Engineer: What surface does this 94-residue minibinder cover on its target, the UPF0102 protein KIG77_00610 from Treponema?

The target sequence is: MTTRTSQSLKKSNSELSTREKGNLGEDRAVNFLLSQKYEILDRNYRIRTGEIDIVALKDDTVVFVEVKSLPHGNLEILSHELNSTKQKKIIKTSKSYLQNHRQYSNRFIRYDVLAIDVPGLDPVHHIVNAFSE

The starting binder is: MSAEELQARAFGKSAESIRAVYRRFIAENPIGPEERAEIDTMYSLLLSIAEARRAGDAGSANFYVQLFRRGFELAEKSPELAELLARFLEEVAQ

The two are predicted to dock like this:
Amino acid sequence: MTTRTSQSLKKSNSELSTREKGNLGEDRAVNFLLSQKYEILDRNYRIRTGEIDIVALKDDTVVFVEVKSLPHGNLEILSHELNSTKQKKIIKTSKSYLQNHRQYSNRFIRYDVLAIDVPGLDPVHHIVNAFSE
Amino acid sequence: MSAEELQARAFGKSAESIRAVYRRFIAENPIGPEERAEIDTMYSLLLSIAEARRAGDAGSANFYVQLFRRGFELAEKSPELAELLARFLEEVAQ
């Protein structure tokens, strides 16, 4: 966060829109993954029925990452934000991604969550293998 | 019994059993508002685990278990909260 920002502006957090705050959370998630030696394959991959925030790669594993920024939430709210229905949509969307990127057909698959600014958790909290089929 | 074994037993309990224990535990223990909020969060996670397991939704149950374990780790920073949660969990696991 010490690098120059867009517009050469250092907006205070209080001046950011909800969309801009969400984008900053996703940017922090990407920076975290890069710092942990992940390669970023795609962002905001979308089909008509679902989307995946980040598609990443580390070693032999393609990782589908959901980013949740909940500065006024907790573990209970996080659990509801990523319920069974949302998990199924992410899994369905990931299968579409893999069908369109056959170079990853022999890779392991993992679904992770990055929780951003959730009170009680680390500022960027990585839940590895958060859910599965 | 280790904390991990205790949690595993609690994760196998029904929502009705968990609710009954919780109501009794809150009534019998004087708990400050900050500690109460943490107990309530962990209680809600236990209910979510039980409901996901009853529905056969292992993926969701695994996610909620990981959140529960993280909440328990964070409670270790406060000996009073950790002791309170351990006592609650022991009653659930019986």
């Amino acid at each position: 966060m010490t690098t120059r920002t867009s517009q050469s502006l250092k907006k205070s957090n209080s001046e950011l829109s909800t969309r801009e705050k969400g984008n900053l959370g996703e940017d922090r998630a990407v920076n975290f993954l890069l710092s942990q030696k992940y390669e970023i394959l795609d962002r905001n991959y979308r089909i008509r029925t679902g989307e995946i925030d980040i598609v990443a790669l580390k070693d032999d594993t393609v990782v589908f990452v959901e980013v949740k920024s909940l500065p006024h939430g907790n573990l209970e709210i996080l659990s509801h934000e990523l319920n069974s229905t949302k998990q199924k949509k992410i899994i369905k969307t990931s299968k579409s991604y893999l069908q369109n990127h056959r170079q990853y057909s022999n890779r392991f698959i993992r679904y992770d969550v990055l929780a951003i600014d959730v009170p009680g958790l680390d500022p960027v909290h990585h839940i590895v293998n958060a859910f599965s089929e | 019994m280790s904390a991990e074994e205790l949690q595993a037993r609690a994760f196998g309990k029904s929502a009705e059993s968990i609710r009954a224990v919780y109501r009794r535990f809150i009534a019998e223990n004087p708990i400050g508002p900050e500690e109460r909020a943490e107990i309530d969060t962990m209680y809600s996670l236990l209910l979510s685990i039980a409901e996901a397991r009853r529905a056969g939704d292992a993926g969701s149950a695994n996610f909620y278990v990981q959140l529960f374990r993280r909440g328990f780790e964070l409670a270790e920073k406060s000996p009073e909260l950790a002791e309170l949660l351990a006592r609650f969990l022991e009653e659930v696991a019986q």

Analyst: It covers a largely hydrophobic patch formed by target L75, L78, L82, I127 and A130, with polar residues such as E76 and S84 alongside. The binder meets it with helices 3 and 4 and the loop between them. All structures and changes in binding here are predictions, not measurements. Each trial makes a replacement in the best design so far, called the reference.

Engineer: What does L45A do in binder helix 3?

Analyst: It gives a far poorer predicted binder. Binder L45 rests against target L75, and with alanine there is no reliable model of the complex. A methyl group is probably too short to keep that hydrophobic contact.

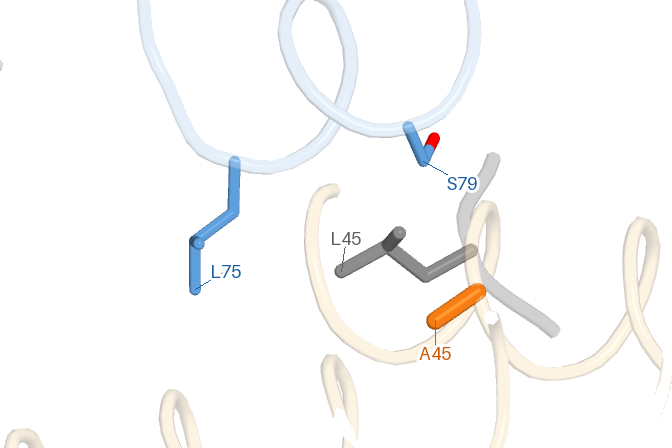
L45A beside target L75 and S79, with the old side chain in gray, the new one in orange and target residues in blue. The close-ups each come from a single predicted structure, whose polar contacts are dashed; the description keeps to bonds found in a majority of the models.

Engineer: And T41Y, a turn earlier in that helix?

Analyst: It ranks far lower. Binder T41 only grazes target N74, L75 and E76, and the tyrosine variant cannot be placed with confidence. A space that suits threonine may be too tight for an aromatic ring.

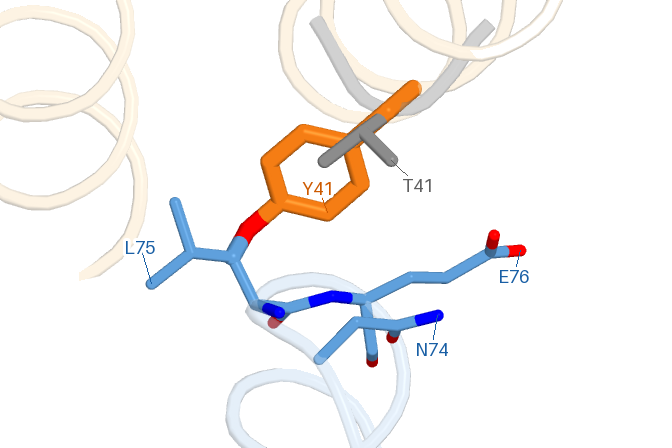
T41Y with target N74, L75 and E76.

Engineer: How does N62Y fare in binder helix 4?

Analyst: It ranks higher and becomes the reference. The asparagine skims target N129, A130 and F131, whereas the tyrosine settles against A130. Its ring plausibly covers more nonpolar surface on that loop, outweighing the contact that binder Q66 loses with target I127.

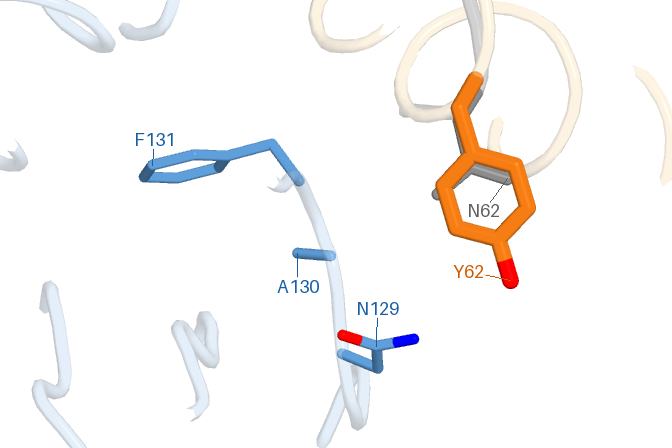
N62Y with target N129, A130 and F131.

Engineer: What about G59Q, near the start of the same helix?

Analyst: That is a much poorer predicted binder. Binder G59 has only faint contact with target Q87, F131 and S132, and glutamine leaves the binding arrangement uncertain. Adding a side chain may crowd this spot as the current reference sits, though the contacts do not establish that.

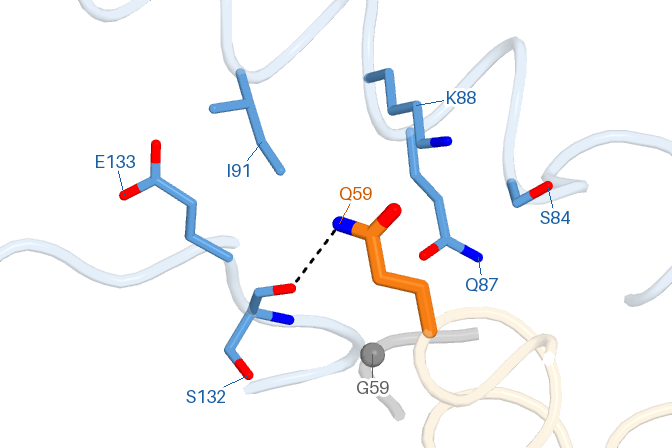
G59Q amid target S84, Q87, K88, I91, S132 and E133.

Engineer: What happens next door with S60T?

Analyst: The design ranks lower. Binder S60 has a backbone hydrogen bond with target Q87. Threonine also hydrogen-bonds to Q87 and adds contact with target S84, so the contacts alone do not explain the drop. Its extra methyl group may fit awkwardly.

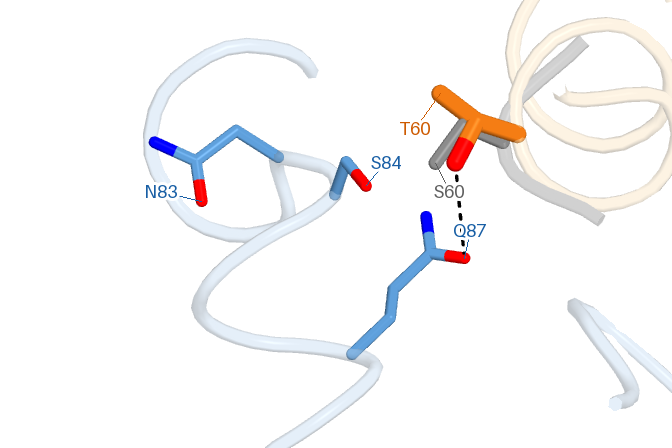
S60T with target N83, S84 and Q87.

Engineer: And R54A, back in binder helix 3?

Analyst: It ranks about level with the reference and is not kept. Neither arginine nor alanine has a lasting contact with the target, which suggests that this charge matters little to the interface.

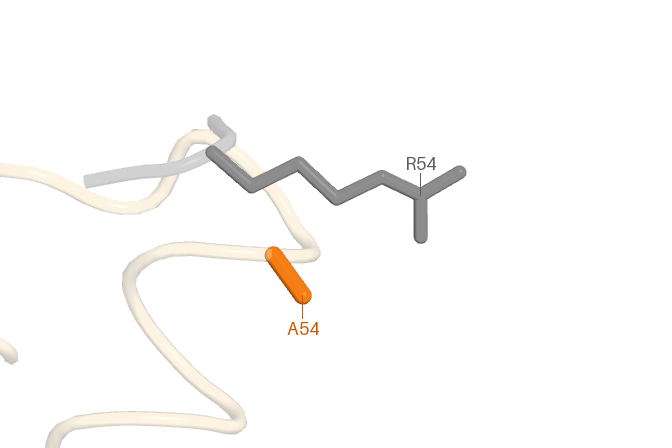
R54A, with no target residue near enough to draw.

Engineer: What comes of Y64P in binder helix 4?

Analyst: It is a better predicted binder, so the reference now carries N62Y and Y64P. The tyrosine lies against target S79, which proline hardly reaches, while binder F63 gains contact with target V113. Proline usually strains a helix because it lacks a backbone hydrogen-bond donor. Here, removing the large ring or adjusting the helix may let the neighboring F63 sit deeper.

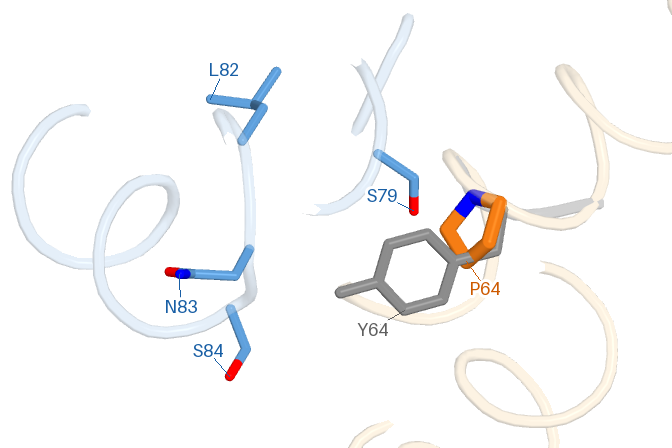
Y64P with target S79, L82, N83 and S84.

Engineer: How does the trial of M42Q in binder helix 3 turn out?

Analyst: It ranks much lower. Binder M42 has no consistent contact with the target, yet the glutamine variant yields no dependable complex, so direct contacts offer no explanation. Methionine may help hold the binder's own helices together, a job that a polar amide would do badly.

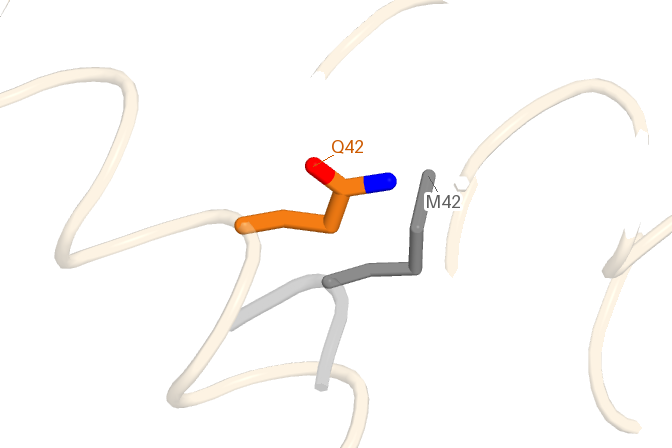
M42Q, with no target residue within drawing range.

Engineer: What does G59Q do in the reference that carries P64?

Analyst: This time the ranking is essentially unchanged, and glycine stays. Glutamine trades the light touches on target Q87, F131 and S132 for contact with E133. Binder D57 gains a hydrogen bond to target S84 and binder Y62 regains contact with target A130, but binder S44 loses its hydrogen bond to target E76. Only Y64P separates the backgrounds of the two G59Q trials, so it may shift the fit enough to accommodate glutamine.

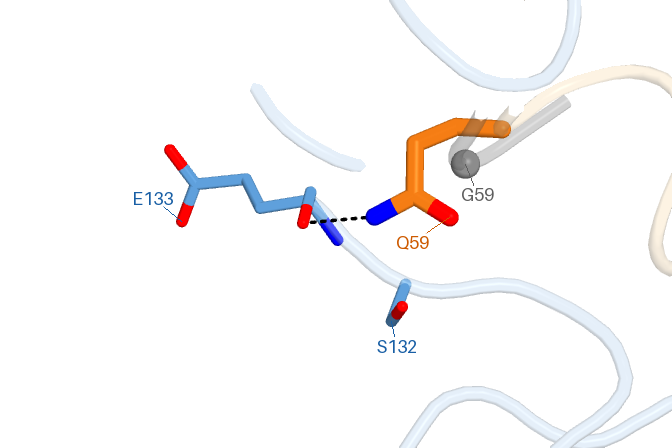
G59Q with target S132 and E133.

Engineer: What about F63A in binder helix 4?

Analyst: The result is a far poorer predicted binder. Binder F63 nestles among target L78, S79, L82, V113, I127 and A130, a mostly hydrophobic pocket where helix, strands and loops meet. With alanine, no convincing bound arrangement emerges, presumably because the pocket is left largely empty.

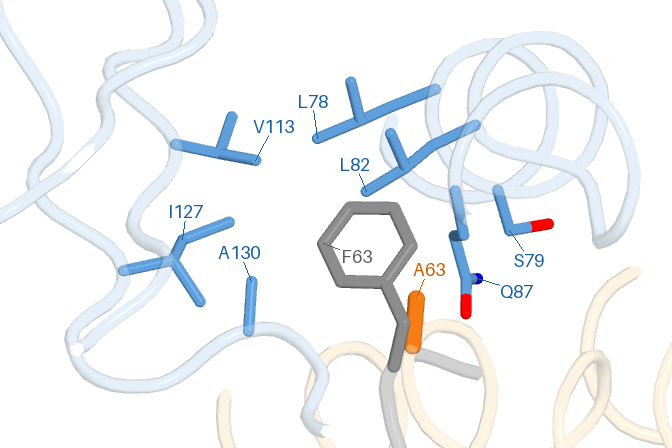
F63A among target L78, S79, L82, Q87, V113, I127 and A130.

Engineer: And S60R in that helix?

Analyst: It ranks far below the reference. Binder S60 now sits against target S84, and the arginine variant has no trustworthy placement. A long, positive side chain could be crowded here and repelled by nearby target K88. Since threonine also ranks lower, limited room is the simpler inference.

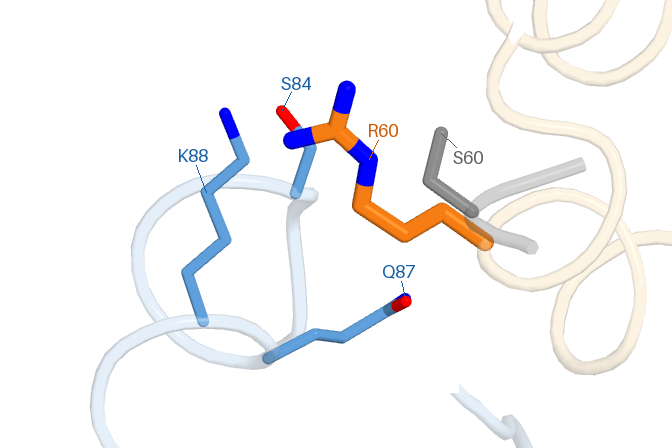
S60R with target S84, Q87 and K88.

Engineer: How does the binder respond to F63Y?

Analyst: It ranks much lower. Phenylalanine reaches target V113 and I127 within the pocket, while tyrosine leaves the complex unresolved. The only addition is a hydroxyl, which probably lacks either room or a suitable hydrogen-bond partner there.

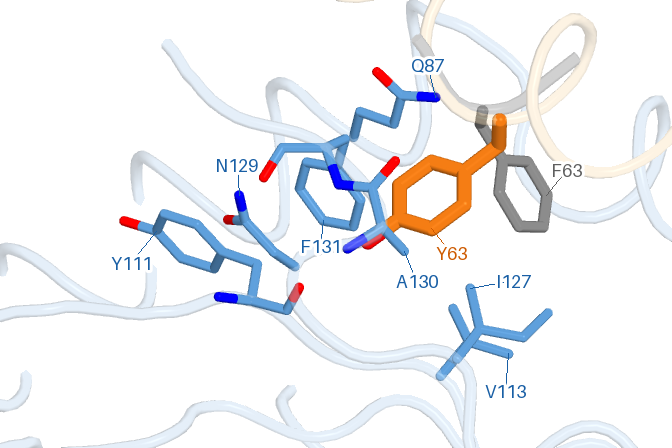
F63Y laid onto the earlier design's pose, with target Q87, Y111, V113, I127, N129, A130 and F131.

Engineer: What does S44E do in binder helix 3?

Analyst: This replacement makes a much poorer predicted binder. Binder S44 touches target E76 and hydrogen-bonds to it, and with glutamate the binder's position becomes uncertain. A small hydrogen-bond donor gives way to a longer, negative side chain facing another negative charge, so repulsion is a likely cause.

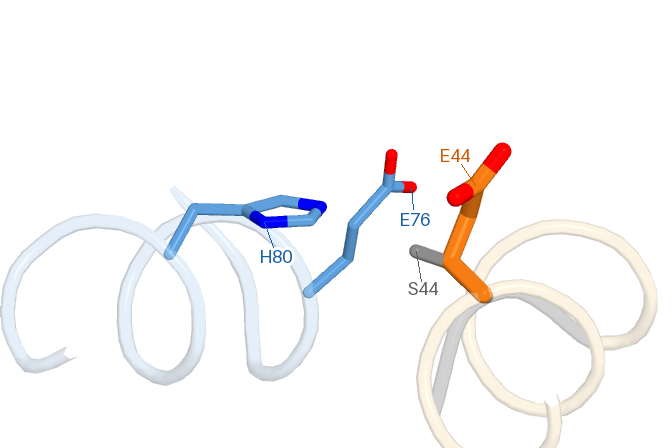
S44E overlaid on the earlier design's pose, with target E76 and H80.

Engineer: And F63D in binder helix 4?

Analyst: It ranks far lower. The ring's contacts with target L78, L82 and the rest of the pocket give way to an interface that cannot be modelled reliably. Burying a charge among hydrophobic residues is generally costly. Taken with alanine and tyrosine, this suggests that the pocket selects for both size and nonpolar character.

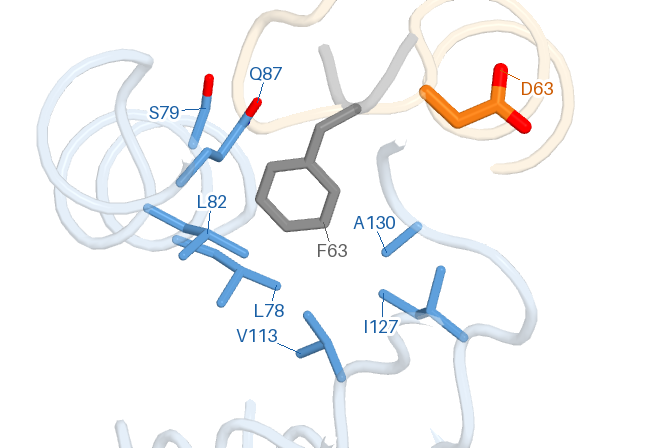
F63D superimposed on the earlier design's pose, with target L78, S79, L82, Q87, V113, I127 and A130.

Engineer: What about D57R, in the loop between those binder helices?

Analyst: That variant is a far poorer predicted binder. In the reference, binder D57 forms a salt bridge with target K88, whereas arginine gives no credible bound structure. Reversing the charge probably turns attraction into repulsion.

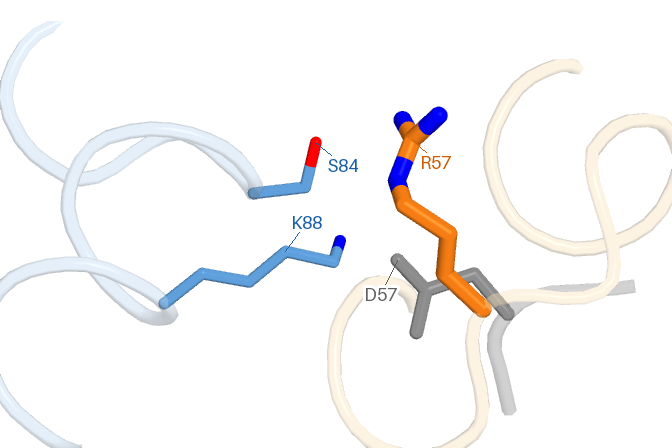
D57R laid onto the earlier design's pose, with target S84 and K88.

Engineer: How does R70I fare in binder helix 4?

Analyst: It ranks far higher and becomes the reference. Arginine leans on target L121, while isoleucine contacts target L75 and I127. Its branched, nonpolar side chain seems to extend the hydrophobic cluster around binder F63 and L67, without a charge to keep in water. Binder Y62 also regains contact with target A130, and binder S44 loses its hydrogen bond to target E76, so that bond appears dispensable.

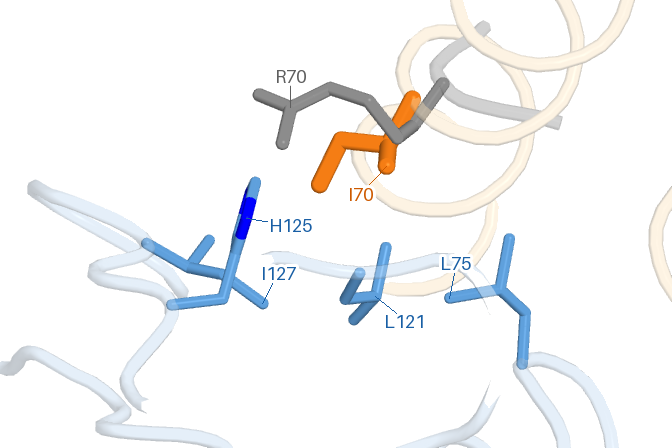
R70I with target L75, L121, H125 and I127.

Engineer: Which design is best overall?

Analyst: The one carrying N62Y, Y64P and R70I, all in helix 4. It is a far better predicted binder than the starting design, and its interface is modelled with confidence.

Its sequence is: MSAEELQARAFGKSAESIRAVYRRFIAENPIGPEERAEIDTMYSLLLSIAEARRAGDAGSAYFPVQLFRIGFELAEKSPELAELLARFLEEVAQ

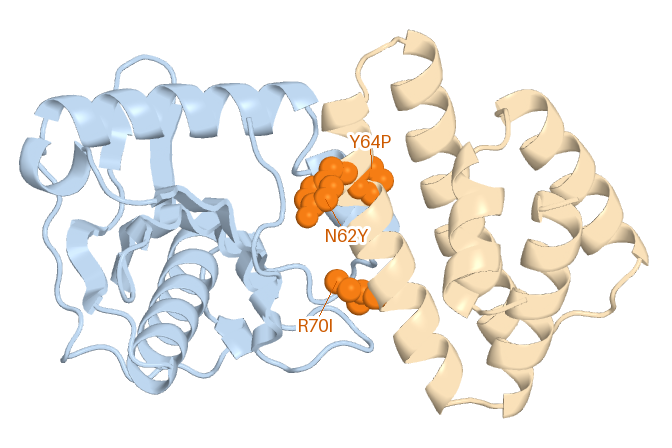
The whole final complex, with the target in pale blue, the binder in pale orange and the side chains from N62Y, Y64P and R70I as orange spheres.

Engineer: So what does this target want from a binder?

Analyst: The predictions favor a closely fitted hydrophobic center. Phenylalanine at binder position 63 fills the pocket around target L78, L82, V113 and I127. Aliphatic side chains at binder L45, L67 and I70 gather around target L75, with I70 also reaching I127. An aromatic ring at binder position 62 covers target A130 and F131. Binder Q66 hydrogen-bonds to the backbone of target N129 and binder L74 meets target G120, though no trial probes those two positions or L67.

Around that center, the predictions favor small polar side chains at binder positions 41, 44 and 60, and aspartate at 57, near target K88. They also prefer methionine to glutamine at 42 and proline to tyrosine at 64, possibly for reasons specific to this fold. They disfavor shrinking binder L45 or F63, adding a hydroxyl or charge at 63, adding bulk at 41 or 60, and facing target E76 or K88 with a like charge. Glycine is the safer choice at binder position 59, where tolerance for glutamine depends on the rest of the helix.